Student: The target is a response regulator receiver domain-containing protein from Marinilabilia, possibly just one domain of it: MTEKRTSILICEDDRLMAEIAEQVLSDDTCELTVVENGALAIDELRKRAYDLVITDAVMPERSGLEVTTFIRRHQRLNTPVLMLSGISDLKYVREAKERGVNDFLSKPFSAERLRRKVSQLLKKNLFVSSGLVV

The starting nanobody, numbered sequentially, is: QVQLVESGGGLVQAGGSLRLSCAASGYVGRISRMGWFRQAPGKEREGVAAMVLVVDAMLYADSVKGRFTISRDKGKNTVYLQMDSLKPEDTATYYCAALSRTDERRYQWHWGQGTQVTVSS

The predicted pose of the binder on its target:
Amino acid sequence: MTEKRTSILICEDDRLMAEIAEQVLSDDTCELTVVENGALAIDELRKRAYDLVITDAVMPERSGLEVTTFIRRHQRLNTPVLMLSGISDLKYVREAKERGVNDFLSKPFSAERLRRKVSQLLKKNLFVSSGLVV
Amino acid sequence: QVQLVESGGGLVQAGGSLRLSCAASGYVGRISRMGWFRQAPGKEREGVAAMVLVVDAMLYADSVKGRFTISRDKGKNTVYLQMDSLKPEDTATYYCAALSRTDERRYQWHWGQGTQVTVSS
Repeated sequence: MTEKRTSILICEDDRLMAEIAEQVLSDDTCELTVVENGALAIDELRKRAYDLVITDAVMPERSGLEVTTFIRRHQRLNTPVLMLSGISDLKYVREAKERGVNDFLSKPFSAERLRRKVSQLLKKNLFVSSGLVV
Repeated sequence: QVQLVESGGGLVQAGGSLRLSCAASGYVGRISRMGWFRQAPGKEREGVAAMVLVVDAMLYADSVKGRFTISRDKGKNTVYLQMDSLKPEDTATYYCAALSRTDERRYQWHWGQGTQVTVSS
């Protein structure tokens, strides 16, 4: 009867971007938790497990890289991490991958691109198939 | 509670067009997405088109891209599905659907009663 919902943590300090990501990813099979900075993201990671973390690269308090490092080094988890970035610096991308970021999505992004990246990382057909996911 | 009222279905010849509309009422302030699903006899219900309301982003199933267009009235909770170049394979019951937030983190679909679209050869 009760199905386990996919749990996604969204870390984004821009309120409009956070609302966009939330609405684009909303689905009746998901739980979405939105936090406005990296410190709050770390607090959430201590409270419960997540199936995916979506984080902005640059945030107050803790960066997306620091959130990723917390997951990989302190929690020792392989939770998928999608980084949202307006940064095209190849050195930054290389460092982020080394710290354990799984994929990137450049800003600005379309709803379709965000949904496709999330579906790939979750290994679930949530958004673009013929089922109940649109 | 969200209530959805659909209209515009009917019988049309292949190659023809239909326009579906759906008005949402009730507790509409938490709707994140509105769209259309369809179900043909013996098949699973499938998504057809949807709009993410905060940015008016339009999503389409591959089978209808280029033939169907979702739109809405700005400032209203009414969505439309313009269906052009209809094929017999488009024959189905079409359901308006709205996804709304039910609590801090969870969402639920609300469904219309459905409207029949029949495309004859």

Tutor: Every structure and binding outcome here is a prediction, with no experimental measurement behind it.

Student: The first mutant has aspartate in place of Ser32, isoleucine in place of Val55, histidine in place of Arg101 and alanine in place of Arg105. On the target, Ser32 contacts Gln23 and Ser26, Val55 touches Ile20, Arg101 pairs with Glu22, and Arg105 lies along Glu31 to Thr33. Does binding survive intact?

Tutor: No, predicted binding weakens sharply, and no reliable pose emerges. Removing arginines and adding an acid may suit this acidic surface poorly, but no single mutation can be blamed.

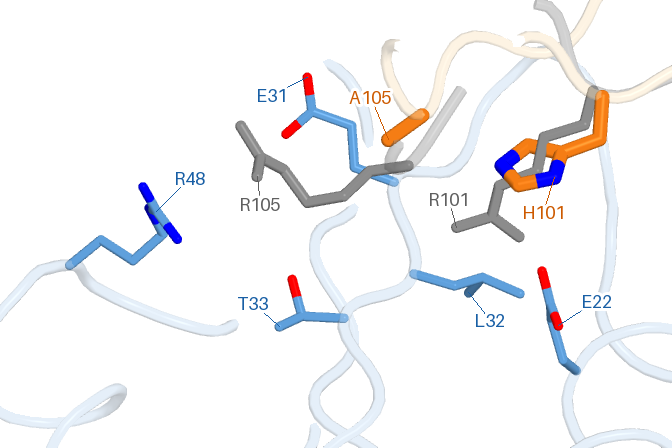
Alanine in place of Arg105 and histidine in place of Arg101, overlaid on the parent's pose near target Glu22, Glu31 and Leu32, with old side chains gray, new ones orange and target residues blue. These views use one predicted model apiece and draw its polar contacts as dashes; a bond that most other predictions lack is treated as absent in the text.

Student: In CDR3, Trp109 rests against the target's Asp28. Tell me what arginine in place of Trp109 does to affinity.

Tutor: It raises predicted affinity greatly. Arginine forms a salt bridge with target Asp27 and a hydrogen bond to the backbone of Val134. A positive charge probably complements this acidic loop better than an aromatic ring does. This mutant becomes the parent sequence.

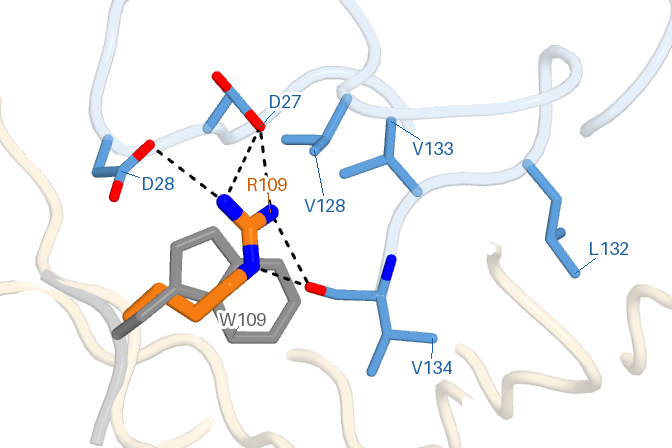
Arginine in place of Trp109, with target Asp27, Asp28 and Val134.

Student: Arg33, in CDR1, hydrogen-bonds to the target's Gln23 and Ser26, but sits near its like-charged Arg115. Should aspartate in place of Arg33 go into the affinity-maturation round?

Tutor: No; it seems to undermine predicted binding severely, leaving no dependable pose. Backbone carbonyls at the end of a helix welcome hydrogen-bond donors. Aspartate is short, negative and unable to donate, which probably outweighs any attraction to Arg115.

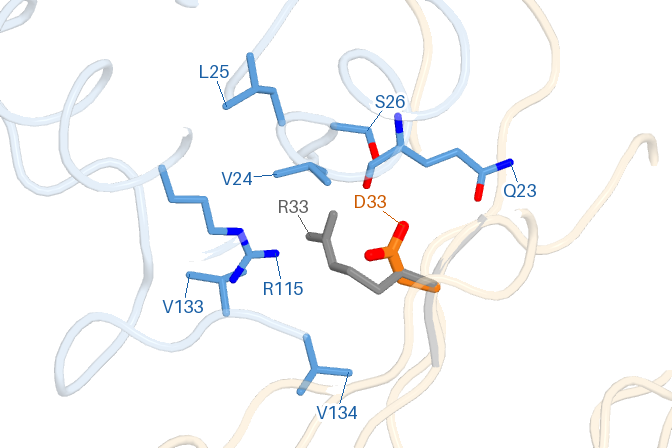
Aspartate in place of Arg33, overlaid on the parent's pose near target Gln23, Ser26 and Arg115.

Student: Ala97, at the base of CDR3, only grazes the target's Val134. Does binding survive asparagine in place of Ala97?

Tutor: Yes, essentially intact in the prediction. Asparagine finds no lasting contact with the target, so the position appears peripheral. The parent sequence stays.

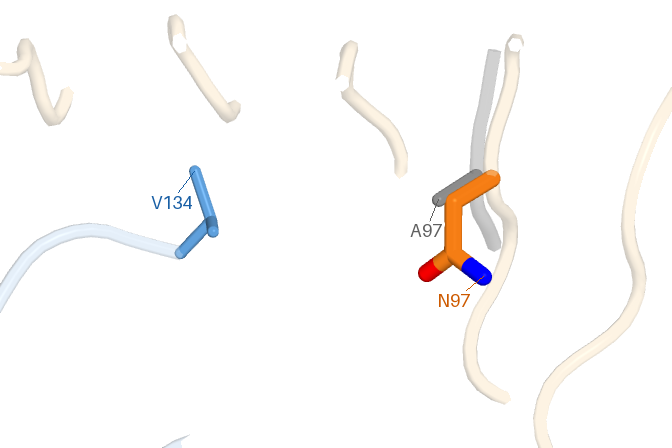
Asparagine in place of Ala97, with target Val134.

Student: Now take lysine in place of Arg33, isoleucine in place of Val52, valine in place of Leu53 and phenylalanine in place of Tyr107. Arg33 bonds to the target's helix end, Val52 touches its Gln23 and Val24, and Leu53 brushes Gln23. Tyr107 hydrogen-bonds to target Glu22 and lies against Ser26, Asp27 and Leu32. Tell me what these do to affinity.

Tutor: They lower predicted affinity. Lysine still bonds to the target backbone and isoleucine keeps valine's contacts, but Val53 has no steady partner. Phenylalanine loses Glu22 while gaining a backbone bond to target Arg5. The binder's Val54 also loses its hold on Ile20 and its backbone bond to Gln23. A disturbed CDR2 may be the cost, though the mutations can't be separated.

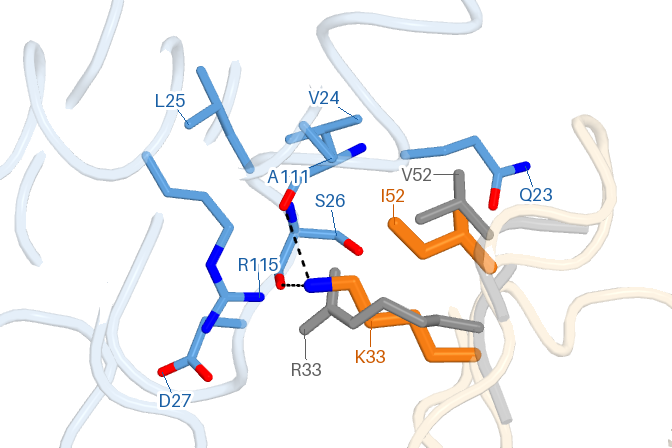
Lysine in place of Arg33 and isoleucine in place of Val52, with target Gln23, Val24 and Ser26.

Student: Leu53, in CDR2, hardly reaches the target's Gln23. Should phenylalanine in place of Leu53 go into the maturation round?

Tutor: It's optional; predicted binding seems unaffected. The ring likewise only skims Gln23, so the extra bulk apparently finds nothing to fill. Leucine stays.

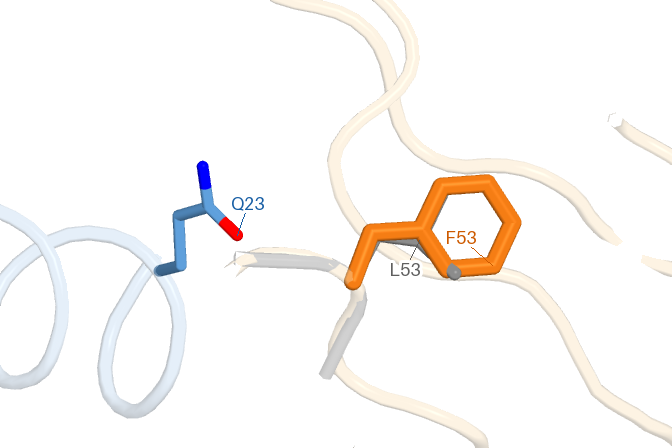
Phenylalanine in place of Leu53, with target Gln23.

Student: Tyr107 sits among the target's Glu22, Ser26, Asp27 and Leu32. Does binding survive glutamate in place of Tyr107?

Tutor: No, it weakens drastically in the model, and the complex has no trustworthy pose. Glutamate gives up the ring's packing and would bring negative charge close to Glu22 and Asp27; both probably hurt.

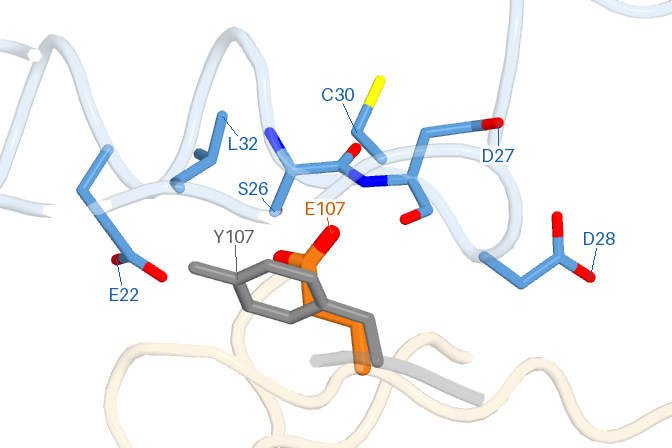
Glutamate in place of Tyr107, overlaid on the parent's pose near target Glu22, Ser26, Asp27 and Leu32.

Student: Arg106, in CDR3, forms a salt bridge with the target's Glu31 while touching its Arg5. Tell me what glutamate in place of Arg106 does to affinity.

Tutor: It lowers predicted affinity. The partners swap: glutamate pairs with Arg5 but now faces a like charge in Glu31. The original pairing seems more valuable, perhaps because the wider surface is acidic.

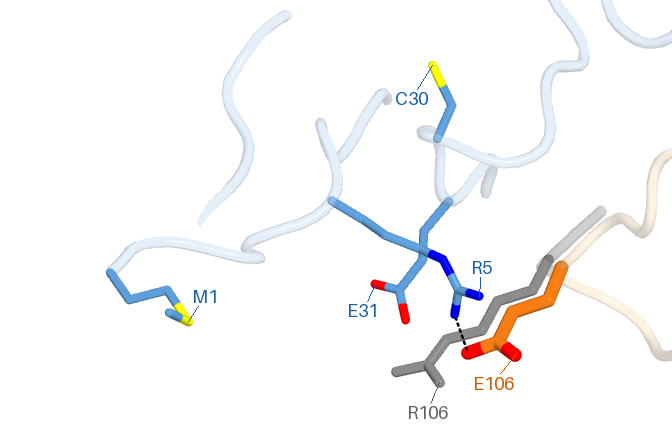
Glutamate in place of Arg106, with target Arg5 and Glu31.

Student: Leu99, also in CDR3, lies against the target's Ser26 and Asp27. Should isoleucine in place of Leu99 go into the round?

Tutor: Yes; it seems to boost predicted binding, and it joins the parent sequence. Isoleucine touches the same residues, so its own contacts don't explain the gain. Elsewhere, binder Arg30 pairs with target Glu19, and the backbone of binder Tyr107 bonds to target Arg5. Branching nearer the backbone might steady the loop.

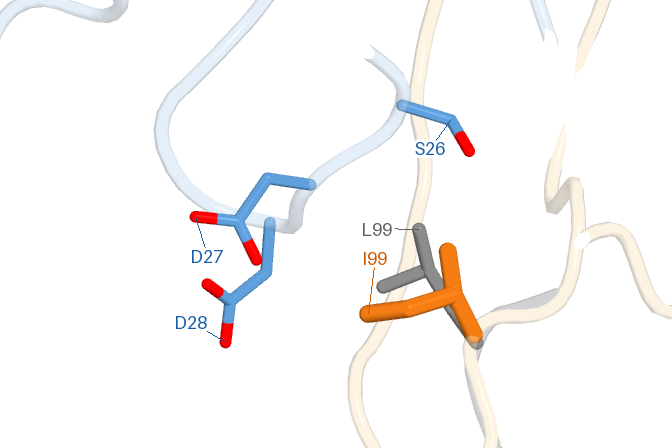
Isoleucine in place of Leu99, with target Ser26 and Asp27.

Student: At that same spot against target Ser26 and Asp27, does binding survive asparagine in place of Ile99?

Tutor: No, predicted binding falls steeply. Asparagine hydrogen-bonds to the Ser26 backbone, but the packing goes, the pose shifts and the bridge to target Glu19 disappears. A polar bond apparently can't replace the fit of a nonpolar side chain here.

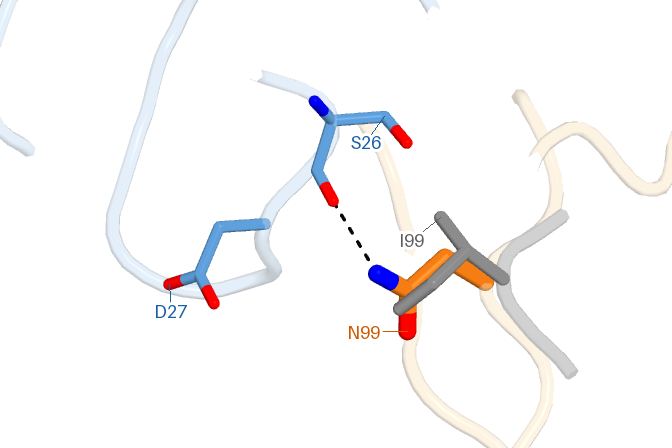
Asparagine in place of Ile99, with target Ser26 and Asp27.

Student: Val55, in CDR2, touches Ile20 on the target's helix. Tell me what isoleucine in place of Val55, on its own, does to affinity.

Tutor: It leaves predicted affinity about unchanged, so valine stays. Isoleucine makes the same hydrophobic contact. That suggests it wasn't the main problem in the first mutant, although the parent sequence has since changed.

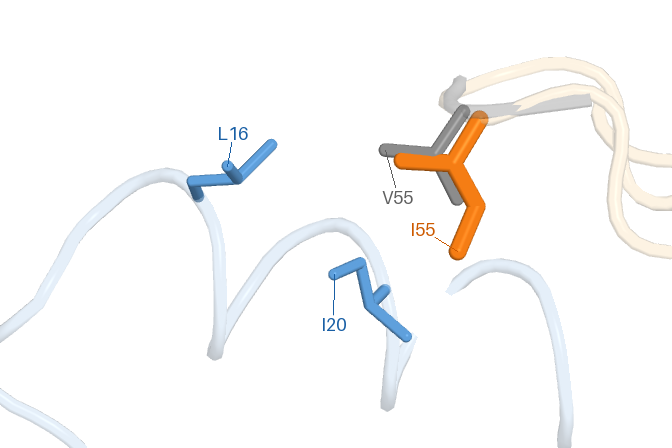
Isoleucine in place of Val55, with target Leu16 and Ile20.

Student: Consider alanine in place of Ser32, lysine in place of Arg33, arginine in place of Leu53 and phenylalanine in place of Tyr107. Ser32 and Arg33 bond to the target around Ser26, Leu53's backbone now bonds to its Gln23, and Tyr107 bonds to its Glu22 and Arg5. Should these go into the round?

Tutor: Yes; together they seem to boost predicted binding, giving a new parent sequence. Alanine touches Gln23, lysine bonds to the backbone of Val24 and Ser26, and Arg53 keeps the backbone bond to Gln23. Phenylalanine lets go of Glu22 but retains Arg5, Ser26 and Leu32.

The pose shifts, losing the Glu19 bridge while pairing binder Asp62 with target Arg116 and binder Arg109 with target Asp28. Those new pairs may explain the gain. Lys33 and Phe107 also appeared in a weaker mutant, so context matters and no mutation gets individual credit.

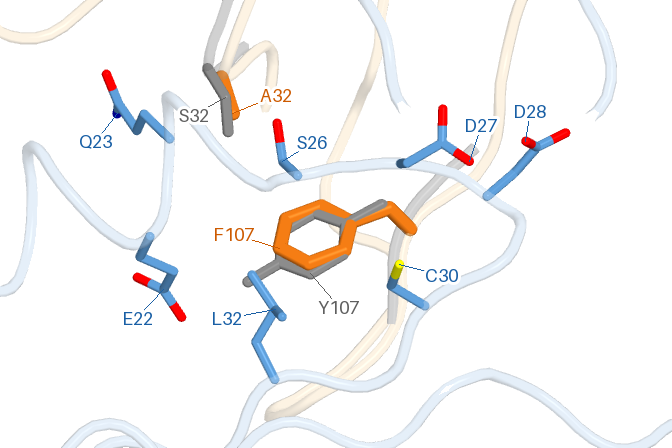
Phenylalanine in place of Tyr107 and alanine in place of Ser32, with target Glu22, Gln23, Ser26 and Leu32.

Student: Lys33 now bonds to the target backbone at Val24 and Ser26. Does binding survive aspartate in place of Lys33?

Tutor: No, predicted binding drops heavily, again without a credible pose. Aspartate fares badly against both arginine and lysine, suggesting that this site needs a long, positive hydrogen-bond donor.

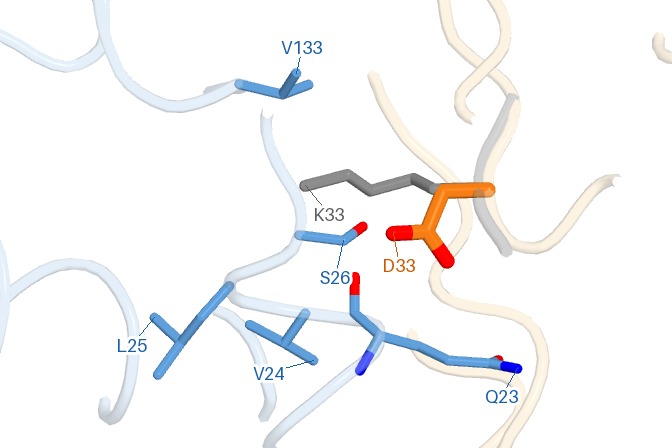
Aspartate in place of Lys33, overlaid on the parent's pose near target Val24 and Ser26.

Student: Phe107 rests on the target's Ser26 and Leu32, with a backbone bond to its Arg5. Tell me what arginine in place of Phe107 does to affinity.

Tutor: It lowers predicted affinity greatly. Arginine gains a salt bridge with Glu22 and a hydrogen bond to Ser26, but loses Leu32 and Arg5. Since either charge does poorly here, aromatic packing probably matters more than charge pairing.

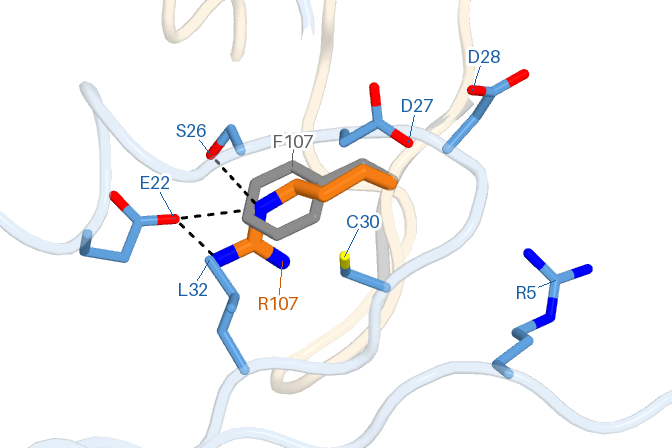
Arginine in place of Phe107, with target Arg5, Glu22, Ser26 and Leu32.

Student: Arg109 bridges to the target's Asp27 and Asp28. Should phenylalanine in place of Arg109 go into the round?

Tutor: No; it seems to undermine predicted binding badly. The ring touches target Asp28 and Ser129 but cannot form salt bridges, and binder Phe107 loses its bond to Arg5. As with tryptophan, an aromatic group seems a poor substitute for positive charge.

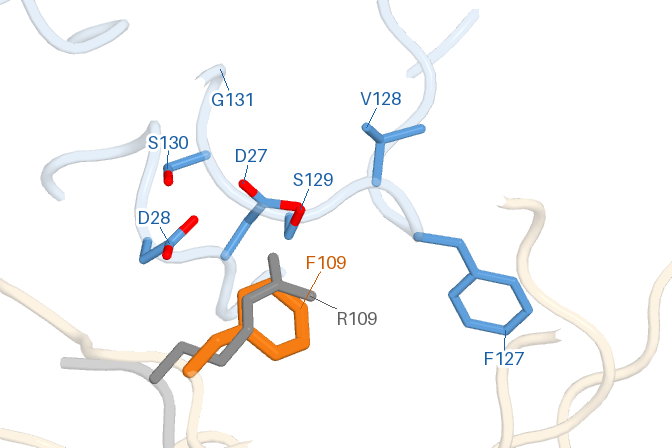
Phenylalanine in place of Arg109, with target Asp27, Asp28 and Ser129.

Student: Which design comes out best overall?

Tutor: The one carrying Ala32, Lys33, Arg53, Ile99, Phe107 and Arg109. It has a confidently modelled interface and is predicted to bind far better than the start: QVQLVESGGGLVQAGGSLRLSCAASGYVGRIAKMGWFRQAPGKEREGVAAMVRVVDAMLYADSVKGRFTISRDKGKNTVYLQMDSLKPEDTATYYCAAISRTDERRFQRHWGQGTQVTVSS

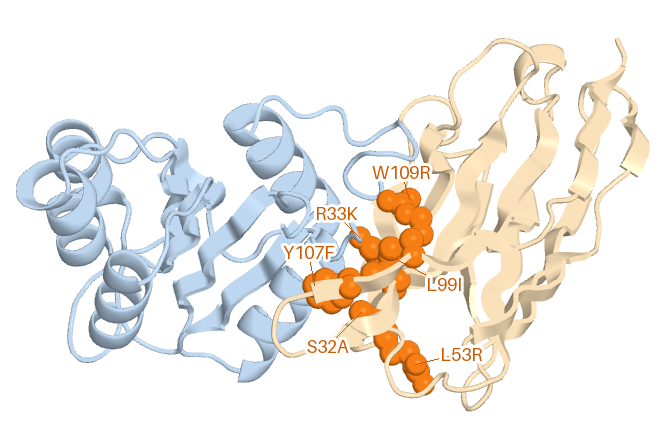
The final complex, with the target pale blue, the binder pale orange and side chains that differ from the start as orange spheres.

Student: So what does this target want from a binder?

Tutor: The predictions favor positive charge in particular places: arginine at binder position 109 for target Asp27 and Asp28, arginine at 106 for Glu31, and lysine or arginine at 33 for the backbone around Ser26. Binder Arg101 also pairs with target Glu22, though it is never changed alone.

They favor nonpolar packing alongside those charges, with isoleucine at 99 against the target's Ser26 and Asp27, and an aromatic ring at 107 against its Leu32. CDR2 lies along the target's helix, where valine or isoleucine at 55 suits Ile20. Positions 53 and 97 look more forgiving.

They disfavor acids at 33, 106 and 107, aromatics at 109, and trading the packing at 99 or 107 for a hydrogen bond or salt bridge.